Side-chain replacements in an antibody Fv against a Mycoplasma stress response protein

An arginine projecting from a helix marked one end of the site studied here, on an Asp23/Gls24 family envelope stress response protein from Mycoplasma. From there the site ran along the helix, through a loop and on to a lysine in a strand. All structures and outcomes described here were computed, not measured.

Target, possibly a single domain of the protein: MYIDIEKNSKGNLKIESKVINRLVENVILSMTKISDPKNVSSSIYVLDENQLHILATIKIGDEKLQDLNINEDKIFKAIDKTINQTISMKPKNINISYIR

Starting Fv: VH: EVKLHQSGAELVNPGASVKISCKAPGYSIKNSIMEWVKQRPGHGLEWIGEIEAGNGETNYNEKFKDKATFTADTSSNTAYMQLSSLTSDDSAVYYCAKDGFYYWGQGTTVTVSS VL: DIELTQSPSSMYASLGERVTITCKASQDIDIYLNWFQQKPGKSPKTLIYHTSKLADGVPSRFSGSGSGQDYSLIISSLEFEDMGIYYCLQQDSEPYTFGGGTKLELK

Here is the predicted structure of the unmutated complex.
């Protein structure tokens, strides 16, 4: 799926959602003690071509959030900053869901 | 701390099959992806593939797709790798690993007699 | 397949020496580079995951760095217990691949 990230007189710049998902997943993996990259996934959707909504899912199994160094406030801020700096978008909503 | 325990060494004839087990005492594997790795004596490490224990989904390295078959039994908390049609090239130490290769089993030596 | 080239393939080093082992990937692998130590007759042990994160119980003299295609494992002051073979692994793209290893021996 492709997402429009820039409009100008020459047309729209597009990015694959996979790239955005990888950015989000990378931030979470870098800030936590989650060792398996497949335990973090991201899904996104865009409304009105400018409203980016992000849902990250973290598989924690039998671990406690503290033991994985998961700090949601720091993660939200880092995702927001990374997306803004990389693709010039401000996420409308960032949510984290946990599964065992 | 997760500790992975593998089944013991195997001495087998060419053309036979072997089934290696990997157990994770104290941790449920149903939410885990279990990795399998081959190491030949004096050689490097090769990824064989992985299984998501809870749903049975597998990803095989193309080199091993006709050699290895993964299964998992969440009730016994054990992952398995079956190696078929064994040849001397299959003589190696085989490891299971968990959590993105963070935890490793002790290894299982398979020796294919000539 | 992503090829990982480790350098050197083997080396001798003295106690207290700073040791650097490199791993070069054939393409950008982002943060997805892990380091392992393997001692004779033992299974691999995780030292570093995701480029620079130190695994629990690993001495602070170990560190990792890198980005893109170029990664390093550093031992700031070599100790006797650090002898063994070191491997890198990429988890950016399937099939996951390992470097050829670096054998570290006491001089």
């Amino acid at each position: 799926m492709y997402i429009d990230i820039e409009k100008n007189s020459k047309g729209n710049l597009k990015i694959e959602s996979k790239v955005i998902n990888r950015l989000v997943e990378n931030v979470i993996l870098s800030m936590t003690k989650i060792s398996d990259p497949k335990n973090v996934s991201s899904s996104i959707y865009v409304l009105d071509e400018n409203q980016l909504h992000i849902l990250a899912t973290i598989k924690i199994g039998d671990e406690k959030l503290q033991d994985l160094n998961i700090n949601e406030d720091k993660i939200f801020k880092a995702i927001d900053k990374t997306i803004n700096q990389t693709i010039s978008m401000k996420p409308k909503n960032i949510n984290i869901s946990y599964i065992r | 701390e997760v500790k992975l325990h593998q089944s013991g060494a195997e001495l087998v004839n060419p053309g036979a099959s072997v089934k290696i087990s990997c157990k994770a005492p104290g941790y449920s594997i149903k939410n885990s992806i279990m990795e399998w790795v081959k190491q030949r004596p004096g050689h490097g490490l090769e990824w064989i593939g992985e299984i998501e224990a809870g749903n049975g989904e597998t990803n095989y390295n193309e080199k091993f797709k006709d050699k290895a078959t993964f299964t998992a039994d969440t009730s016994s908390n054990t992952a398995y790798m079956q190696l078929s049609s064994l040849t001397s090239d299959d003589s190696a130490v085989y490891y299971c690993a968990k959590d993105g290769f963070y935890y490793w089993g002790q290894g299982t030596t398979v020796t294919v007699s000539s | 397949d992503i090829e990982l080239t480790q350098s050197p393939s083997s080396m001798y080093a003295s106690l207290g020496e700073r040791v650097t082992i490199t791993c070069k990937a054939s393409q950008d692998i982002d943060i997805y580079l892990n380091w392992f130590q393997q001692k004779p007759g033992k299974s691999p042990k995780t030292l570093i995951y995701h480029t620079s994160k130190l695994a629990d119980g690993v001495p602070s003299r170990f560190s990792g760095s890198g980005s893109g295609q170029d990664y390093s494992l550093i031992i700031s002051s070599l100790e006797f217990e650090d002898m063994g073979i070191y491997y890198c692994l990429q988890q950016d793209s399937e099939p996951y691949t390992f470097g050829g290893g670096t054998k570290l021996e006491l001089k």

Antibody residues are labelled HC (heavy chain) or LC (light chain) and numbered sequentially along each chain. Residues without a chain label belong to the target. In the starting model, the light chain covered the helix from Arg22 to Ser30, the heavy chain reached Lys59, Asp62 and Arg100, and the two shared the stretch from Ser35 to Lys38. Each variant was made from the running best and compared with it.

The first variant changed HC asparagine 31 to alanine in CDR-H1. The asparagine had rested against Lys59 and Arg100, with hydrogen bonds from its backbone to Lys59 and from its side chain to the backbone of Arg100. The predicted effect on binding was an improvement, and the variant became the running best. Alanine kept only the backbone bond to Lys59. The contacts did not explain the gain, although it suggested that the asparagine side chain had contributed little.

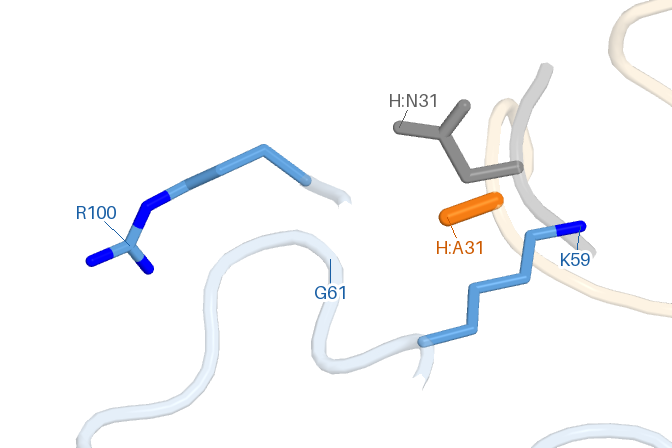
HC asparagine 31 to alanine beside Lys59, Gly61 and Arg100, with the old side chain in gray, the new one in orange and target residues in blue. Throughout, dashed lines are the polar contacts of just the one model drawn; the text counts only contacts that most of the models share.

The next variant combined HC isoleucine 33 to tyrosine in CDR-H1 with HC glycine 54 to arginine in CDR-H2. The isoleucine had lain against Lys38, and the glycine had made no lasting contact. This variant was thought to leave the Fv better able to bind, and both replacements were carried forward. HC Tyr33 stayed against Lys38 and added a hydrogen bond to Lys59, while HC Arg54 bonded to the backbone of Arg100. LC Gln91 also gained a hydrogen bond to Asp36. The longer side chains probably helped by reaching polar partners that had been out of range, but their separate shares were unknown.

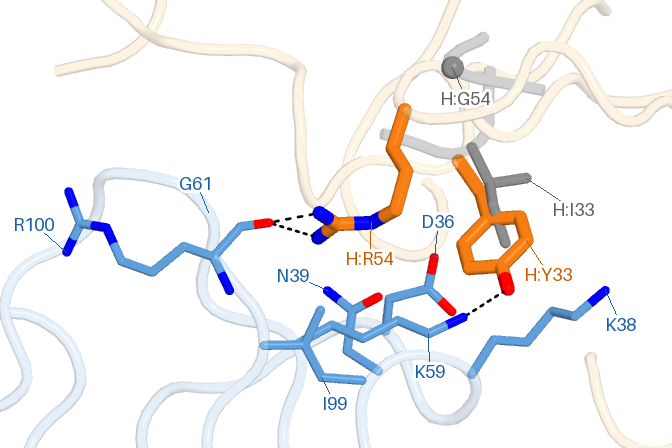
HC isoleucine 33 to tyrosine and HC glycine 54 to arginine, with Lys38, Lys59 and Arg100.

HC serine 28 to threonine altered a CDR-H1 residue that had touched Asp62 and hydrogen-bonded to it. The modelled interface was plausibly less stable afterwards, and the serine was retained. Threonine still touched Asp62 but made no hydrogen bond, and the link from LC Gln91 to Asp36 also disappeared. The added methyl group may have turned the hydroxyl away from the carboxylate.

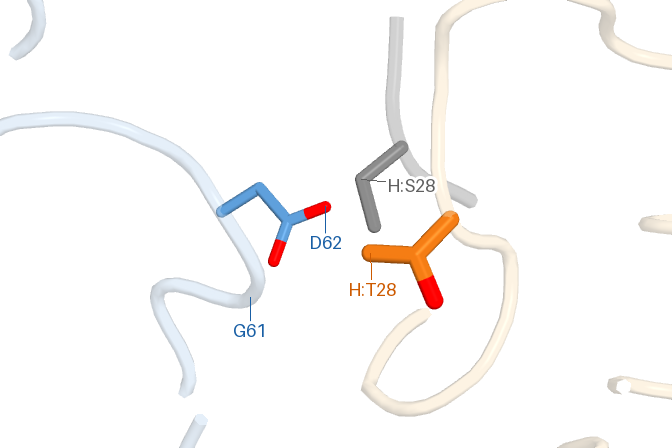
HC serine 28 to threonine, with Gly61 and Asp62.

HC alanine 31 to asparagine was then paired with LC aspartate 30 to threonine in CDR-L1. In the running best, the alanine had contacted Ile60 and bonded through its backbone to Asn39, while the aspartate had formed a salt bridge with Arg22 and a hydrogen bond with Asn26. Predicted affinity decreased, and neither replacement was kept. The asparagine lay along Lys59, Ile60 and Gly61 and bonded to the backbone of Lys59, but the threonine only grazed Asn26. LC Gln91 again lost its bond to Asp36. The weakened hold on Arg22 was a likely cause, though the asparagine could also have contributed.

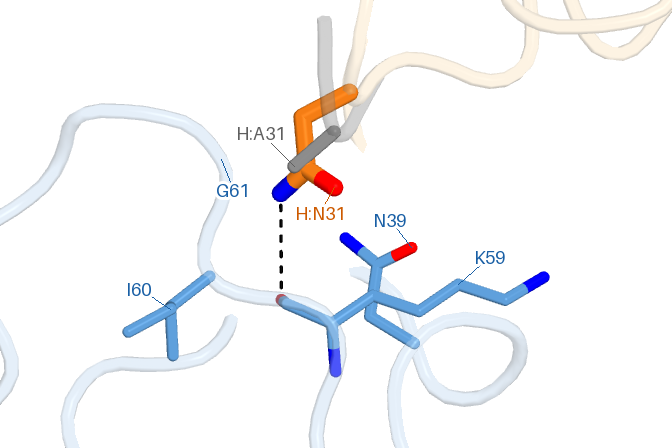
HC alanine 31 to asparagine, with Asn39, Lys59, Ile60 and Gly61.

Another variant joined LC aspartate 30 to threonine with LC glutamate 94 to aspartate in CDR-L3. The original residues had formed salt bridges with Arg22 and Lys38, respectively. The computed result was a probable impairment of binding, so the running best stood. LC Thr30 merely brushed Arg22 and Asn26, and LC Asp94, shorter than glutamate by a methylene group, found no stable partner. Either lost charge pair could have accounted for the decline.

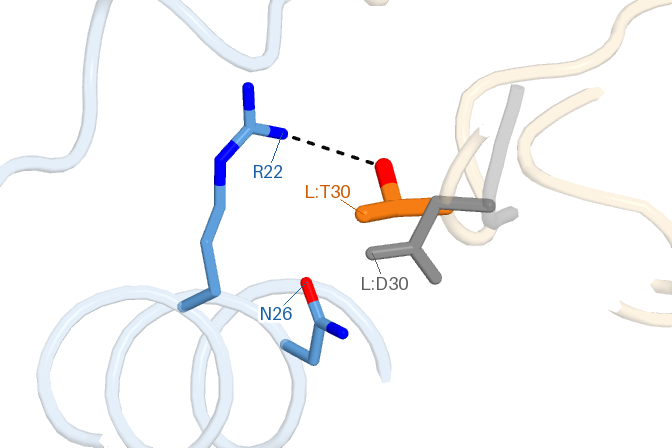
LC aspartate 30 to threonine, with Arg22 and Asn26.

LC aspartate 30 to threonine was also tested alone, at the same position facing Arg22 and Asn26. This variant was thought to leave the Fv less able to bind and was set aside. The threonine made only glancing contact with Arg22, with neither the salt bridge nor the hydrogen bond to Asn26. The replacement was therefore unfavorable by itself in this background, probably because the neutral side chain formed no bond to make up for those it removed.

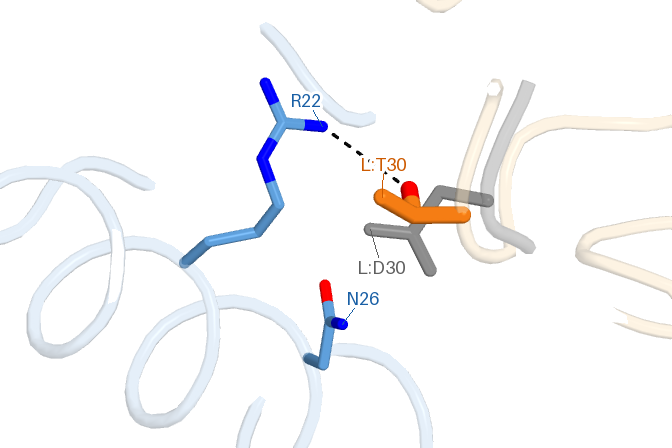
LC aspartate 30 to threonine as a single replacement, with Arg22 and Asn26.

LC tyrosine 32 to phenylalanine in CDR-L1 was made together with LC lysine 53 to phenylalanine in CDR-L2. The tyrosine had leaned on Arg22 and Pro37 and hydrogen-bonded to Asn26, and the lysine had bonded to the backbone of Leu29, Ser30 and Thr32. The modelled interface was plausibly far less stable, and the variant was discarded. The Fv moved to a different pose, with LC Phe32 against Ala78 and Lys81, LC Phe53 against Leu23 and Asn26, and LC Ile31 no longer on Asn26. A lysine amine can cap the free carbonyls at the end of a helix, whereas phenylalanine has no side-chain donor. Losing that amine, the tyrosine hydroxyl or both probably removed what had positioned the light chain.

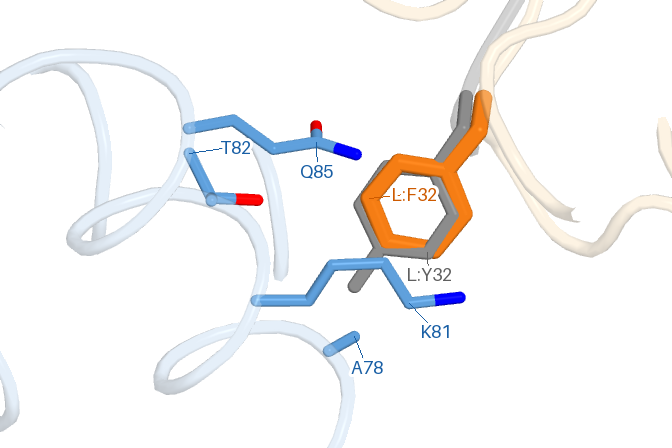
LC tyrosine 32 to phenylalanine, with the old binder laid onto the new pose beside Ala78, Lys81, Thr82 and Gln85.

LC isoleucine 31 to lysine in CDR-L1 was combined with LC aspartate 92 to threonine in CDR-L3. The isoleucine had rested on Asn26, and the aspartate had formed a salt bridge with Arg22. As a result of the pair, predicted affinity increased, and the variant became the running best. The lysine scarcely reached Asn26, and the threonine hydrogen-bonded to Arg22. Nearby, LC Asp30 settled against Arg22 and now bonded to Asn26 through its backbone instead of its side chain. LC His50 gained a bond to Asn26 and lost its bond to the Ser35 backbone, while LC Tyr32 released Asn26. The gain may have come from this refitting along the helix, and could not be assigned to either replacement.

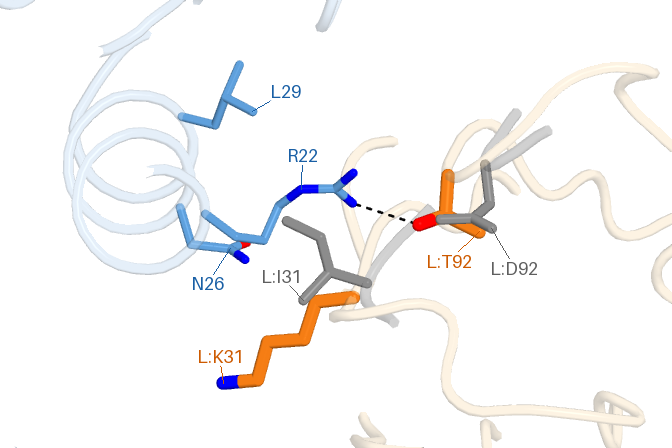
LC isoleucine 31 to lysine and LC aspartate 92 to threonine, with Arg22, Asn26 and Leu29.

The following variant carried HC glycine 100 to glutamate in CDR-H3, LC histidine 50 to asparagine in CDR-L2 and LC threonine 92 to isoleucine. The glycine backbone had bonded to Asp36, the histidine had bonded to Asn26 and covered Leu29, and the threonine had bonded to Arg22. The prediction was a large impairment of binding, and none of the replacements was kept. The complex could not be modelled reliably, so no new contacts could be described. Glutamate would have brought bulk and negative charge close to Asp36, asparagine offered less surface to Leu29, and isoleucine lacked a hydroxyl for Arg22. Any of these might have been responsible.

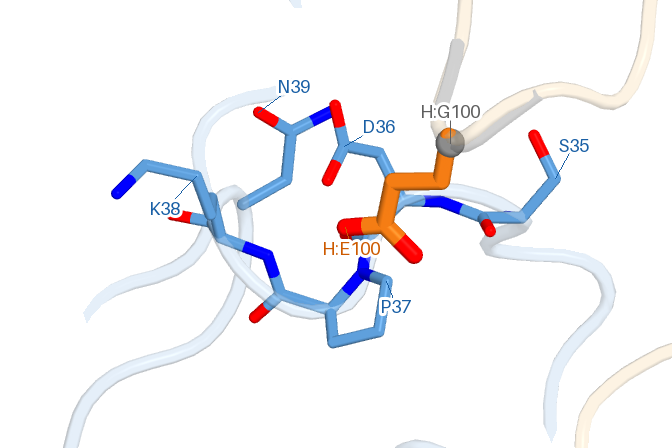
HC glycine 100 to glutamate, with the variant laid onto the earlier design's pose beside Ser35, Asp36, Pro37 and Lys38.

HC alanine 31 to asparagine and LC aspartate 30 to threonine were next repeated on the updated running best. Here the alanine had only skimmed Gly61, while the aspartate had lain against Arg22 in a salt bridge and bonded through its backbone to Asn26. The variant was thought to leave the Fv about as able to bind as before, and it was not adopted. The asparagine rested on Gly61. The threonine now hydrogen-bonded to Arg22 while keeping the packing and the backbone bond, and LC Tyr32 also gained a bond to Arg22. The same pair had been unfavorable earlier, which suggested that the replacements at LC 31 and LC 92 had allowed neutral hydrogen bonds to stand in for the salt bridge.

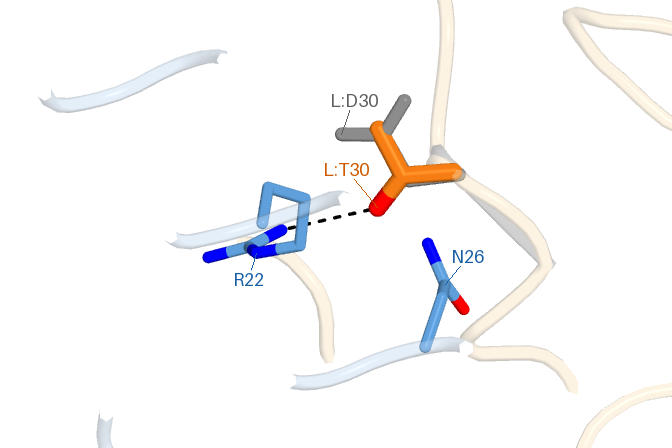
LC aspartate 30 to threonine in the updated background, with Arg22 and Asn26.

A related variant combined HC alanine 31 to histidine, LC aspartate 30 to threonine and LC glutamate 94 to aspartate. The old residues had, respectively, grazed Gly61, engaged Arg22 and Asn26, and formed a salt bridge with Lys38. The modelled interface was plausibly more stable, and all three replacements were carried forward. HC His31 lay against Gly61 and Arg100 and bonded through its backbone to Lys59, and LC Thr30 behaved as in the preceding variant. LC Asp94 made no persistent contact, but HC Glu35 took up a salt bridge with Lys38. LC His50 gained contact with Ser30, and HC Arg54 came near the like charge of Lys59. The histidine's broader packing and the new partner for Lys38 were both possible sources of the gain, but neither was tested alone.

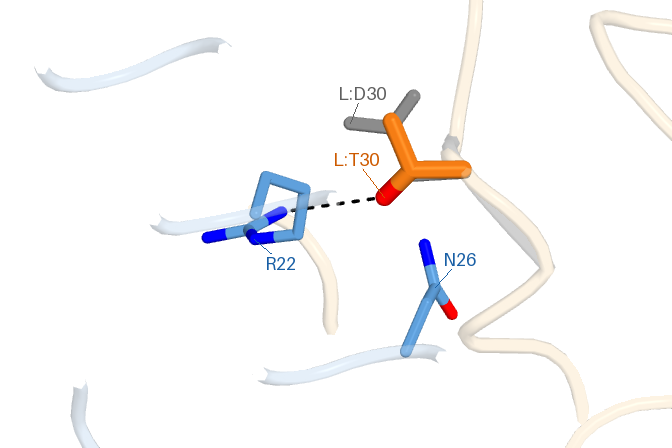
LC aspartate 30 to threonine in the triple variant, with Arg22 and Asn26.

HC tyrosine 33 to aspartate was paired with HC aspartate 99 to phenylalanine in CDR-H3. The tyrosine had lain against Lys38, and the backbone of the aspartate had bonded to Ser35. Predicted affinity fell sharply, and the running best was unchanged. No trustworthy pose emerged. Aspartate at HC 33 probably sacrificed packing against the lysine and added charge to an already acidic patch, while a bulky ring at HC 99 may have disturbed the close approach of CDR-H3 to the target loop. The two effects could not be separated.

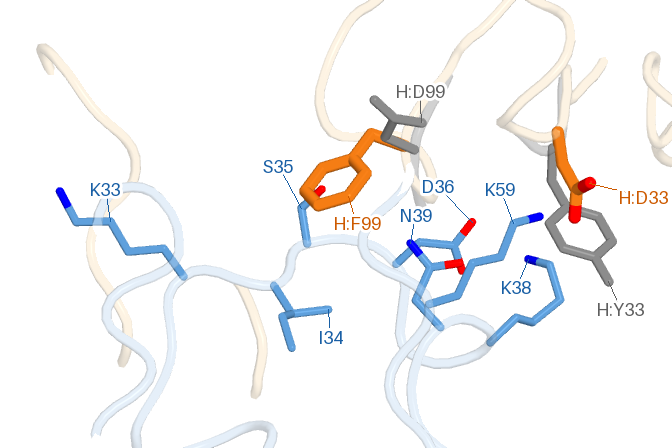
HC aspartate 99 to phenylalanine and HC tyrosine 33 to aspartate, with the variant laid onto the earlier design's pose beside Ser35, Asp36, Lys38 and Lys59.

HC glutamate 35 to glycine in CDR-H1 was tested with LC threonine 30 to leucine. The glutamate had formed a salt bridge with Lys38 while sitting near the like charge of Asp36, and the threonine had contacted and bonded to Arg22, with a backbone bond to Asn26. The computed effect on binding was a probable impairment, and the variant was dropped. Glycine made no regular contact, and leucine kept the packing and the backbone bond but could not hydrogen-bond to Arg22. LC Lys53 traded its bonds to the backbone of Leu29 and Ile34 for a bond to that of Ser30, and the LC Thr92 backbone bonded to Arg22. Any relief of repulsion from Asp36 was apparently outweighed by the polar contacts lost.

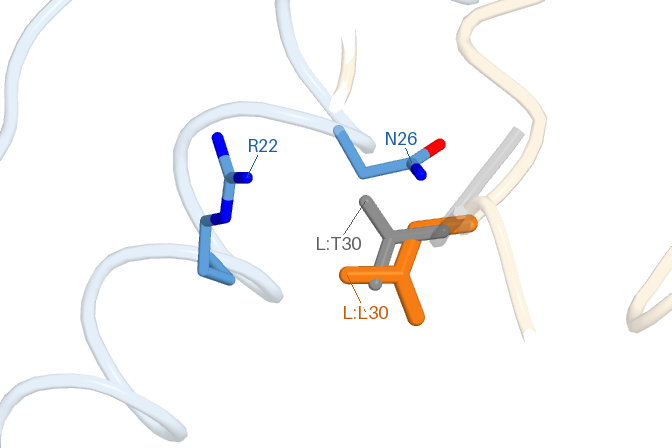
LC threonine 30 to leucine, with Arg22 and Asn26.

LC tyrosine 49 to isoleucine changed a framework residue that had rested on Lys33 and Ser35. The variant was thought to leave the Fv about as able to bind, and the tyrosine was retained. Isoleucine kept the contact with Ser35 but not with Lys33, which implied that packing on this lysine mattered little.

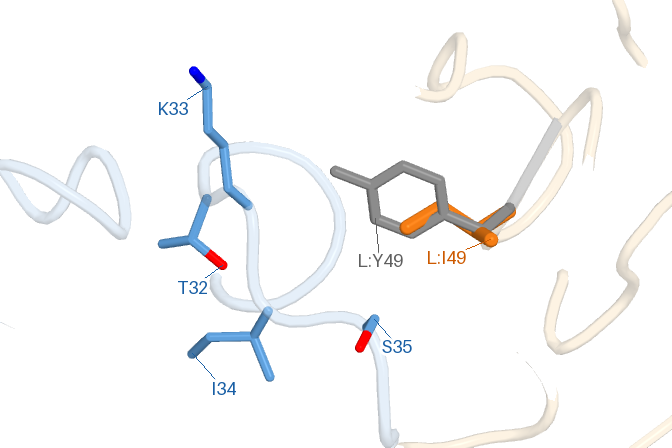
LC tyrosine 49 to isoleucine, with the loop from Thr32 to Ser35.

LC tyrosine 32 to histidine was combined with LC glutamine 91 to tyrosine in CDR-L3. The tyrosine had hydrogen-bonded to Arg22 and Glu25 and packed against Arg22, Leu29 and Pro37, and the glutamine had also touched Pro37. The modelled interface was plausibly much less stable, and the variant was not kept. LC His32 still met Arg22 and Pro37 but lost the hydrogen bonds and the contact with Leu29, while LC Tyr91 found no partner beyond Pro37. The shorter ring probably could not span the surface that tyrosine had covered, although crowding by the larger residue at LC 91 was not excluded.

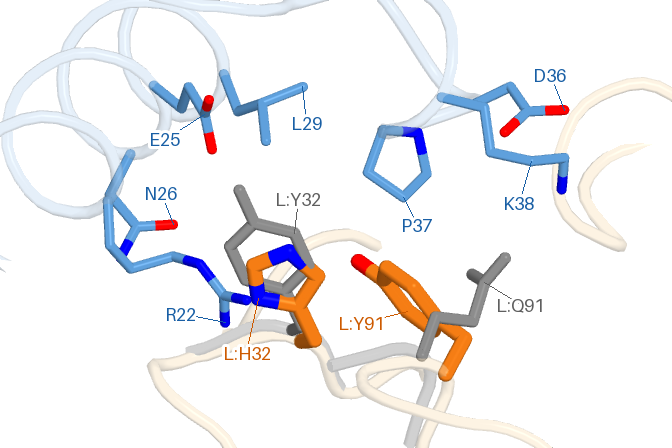
LC tyrosine 32 to histidine and LC glutamine 91 to tyrosine, with Arg22, Glu25, Leu29 and Pro37.

The best design overall carried HC His31, HC Tyr33, HC Arg54, LC Thr30, LC Lys31, LC Thr92 and LC Asp94. It was predicted to bind far better than the starting Fv, and its interface was modelled with confidence.

Best design: VH: EVKLHQSGAELVNPGASVKISCKAPGYSIKHSYMEWVKQRPGHGLEWIGEIEARNGETNYNEKFKDKATFTADTSSNTAYMQLSSLTSDDSAVYYCAKDGFYYWGQGTTVTVSS VL: DIELTQSPSSMYASLGERVTITCKASQDITKYLNWFQQKPGKSPKTLIYHTSKLADGVPSRFSGSGSGQDYSLIISSLEFEDMGIYYCLQQTSDPYTFGGGTKLELK

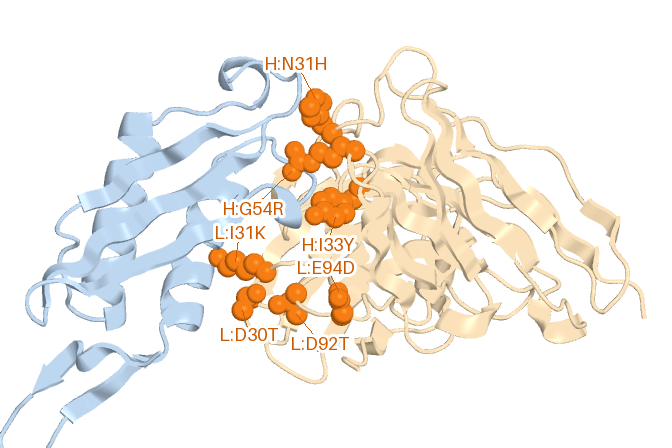
The whole final complex, with the target in pale blue, the binder in pale orange and the side chains that differ from the start as orange spheres.

Taken together, the predictions favored hydrogen-bonding side chains around Arg22. Threonines at LC 30 and LC 92 served, although LC 30 tolerated the loss of its charge only after LC 31 and LC 92 had changed. Along the helix, the favored set was tyrosine at LC 32 to span Arg22, Glu25, Leu29 and Pro37, histidine at LC 50 for Asn26 and Leu29, and lysine at LC 53 for the backbone at the helix end. The loop at Ser35 and Asp36 was held by the backbone of HC Asp99 and HC Gly100. Lys38 was best met by HC Tyr33 together with HC Glu35 and HC Glu50, and Lys59 by HC Glu52. At the edge of the site, HC His31 and HC Arg54 reached Arg100, and serine was preferred to threonine at HC 28, whereas LC 49 accepted isoleucine.

The predictions argued against stripping polar groups from LC 32 and LC 53, shortening the aromatic side chains at HC 33 and LC 32, placing purely hydrophobic residues at LC 30 or LC 92, and adding bulk at HC 99 or HC 100. These cautions came from combined replacements, so they applied more firmly to the combinations than to any single position.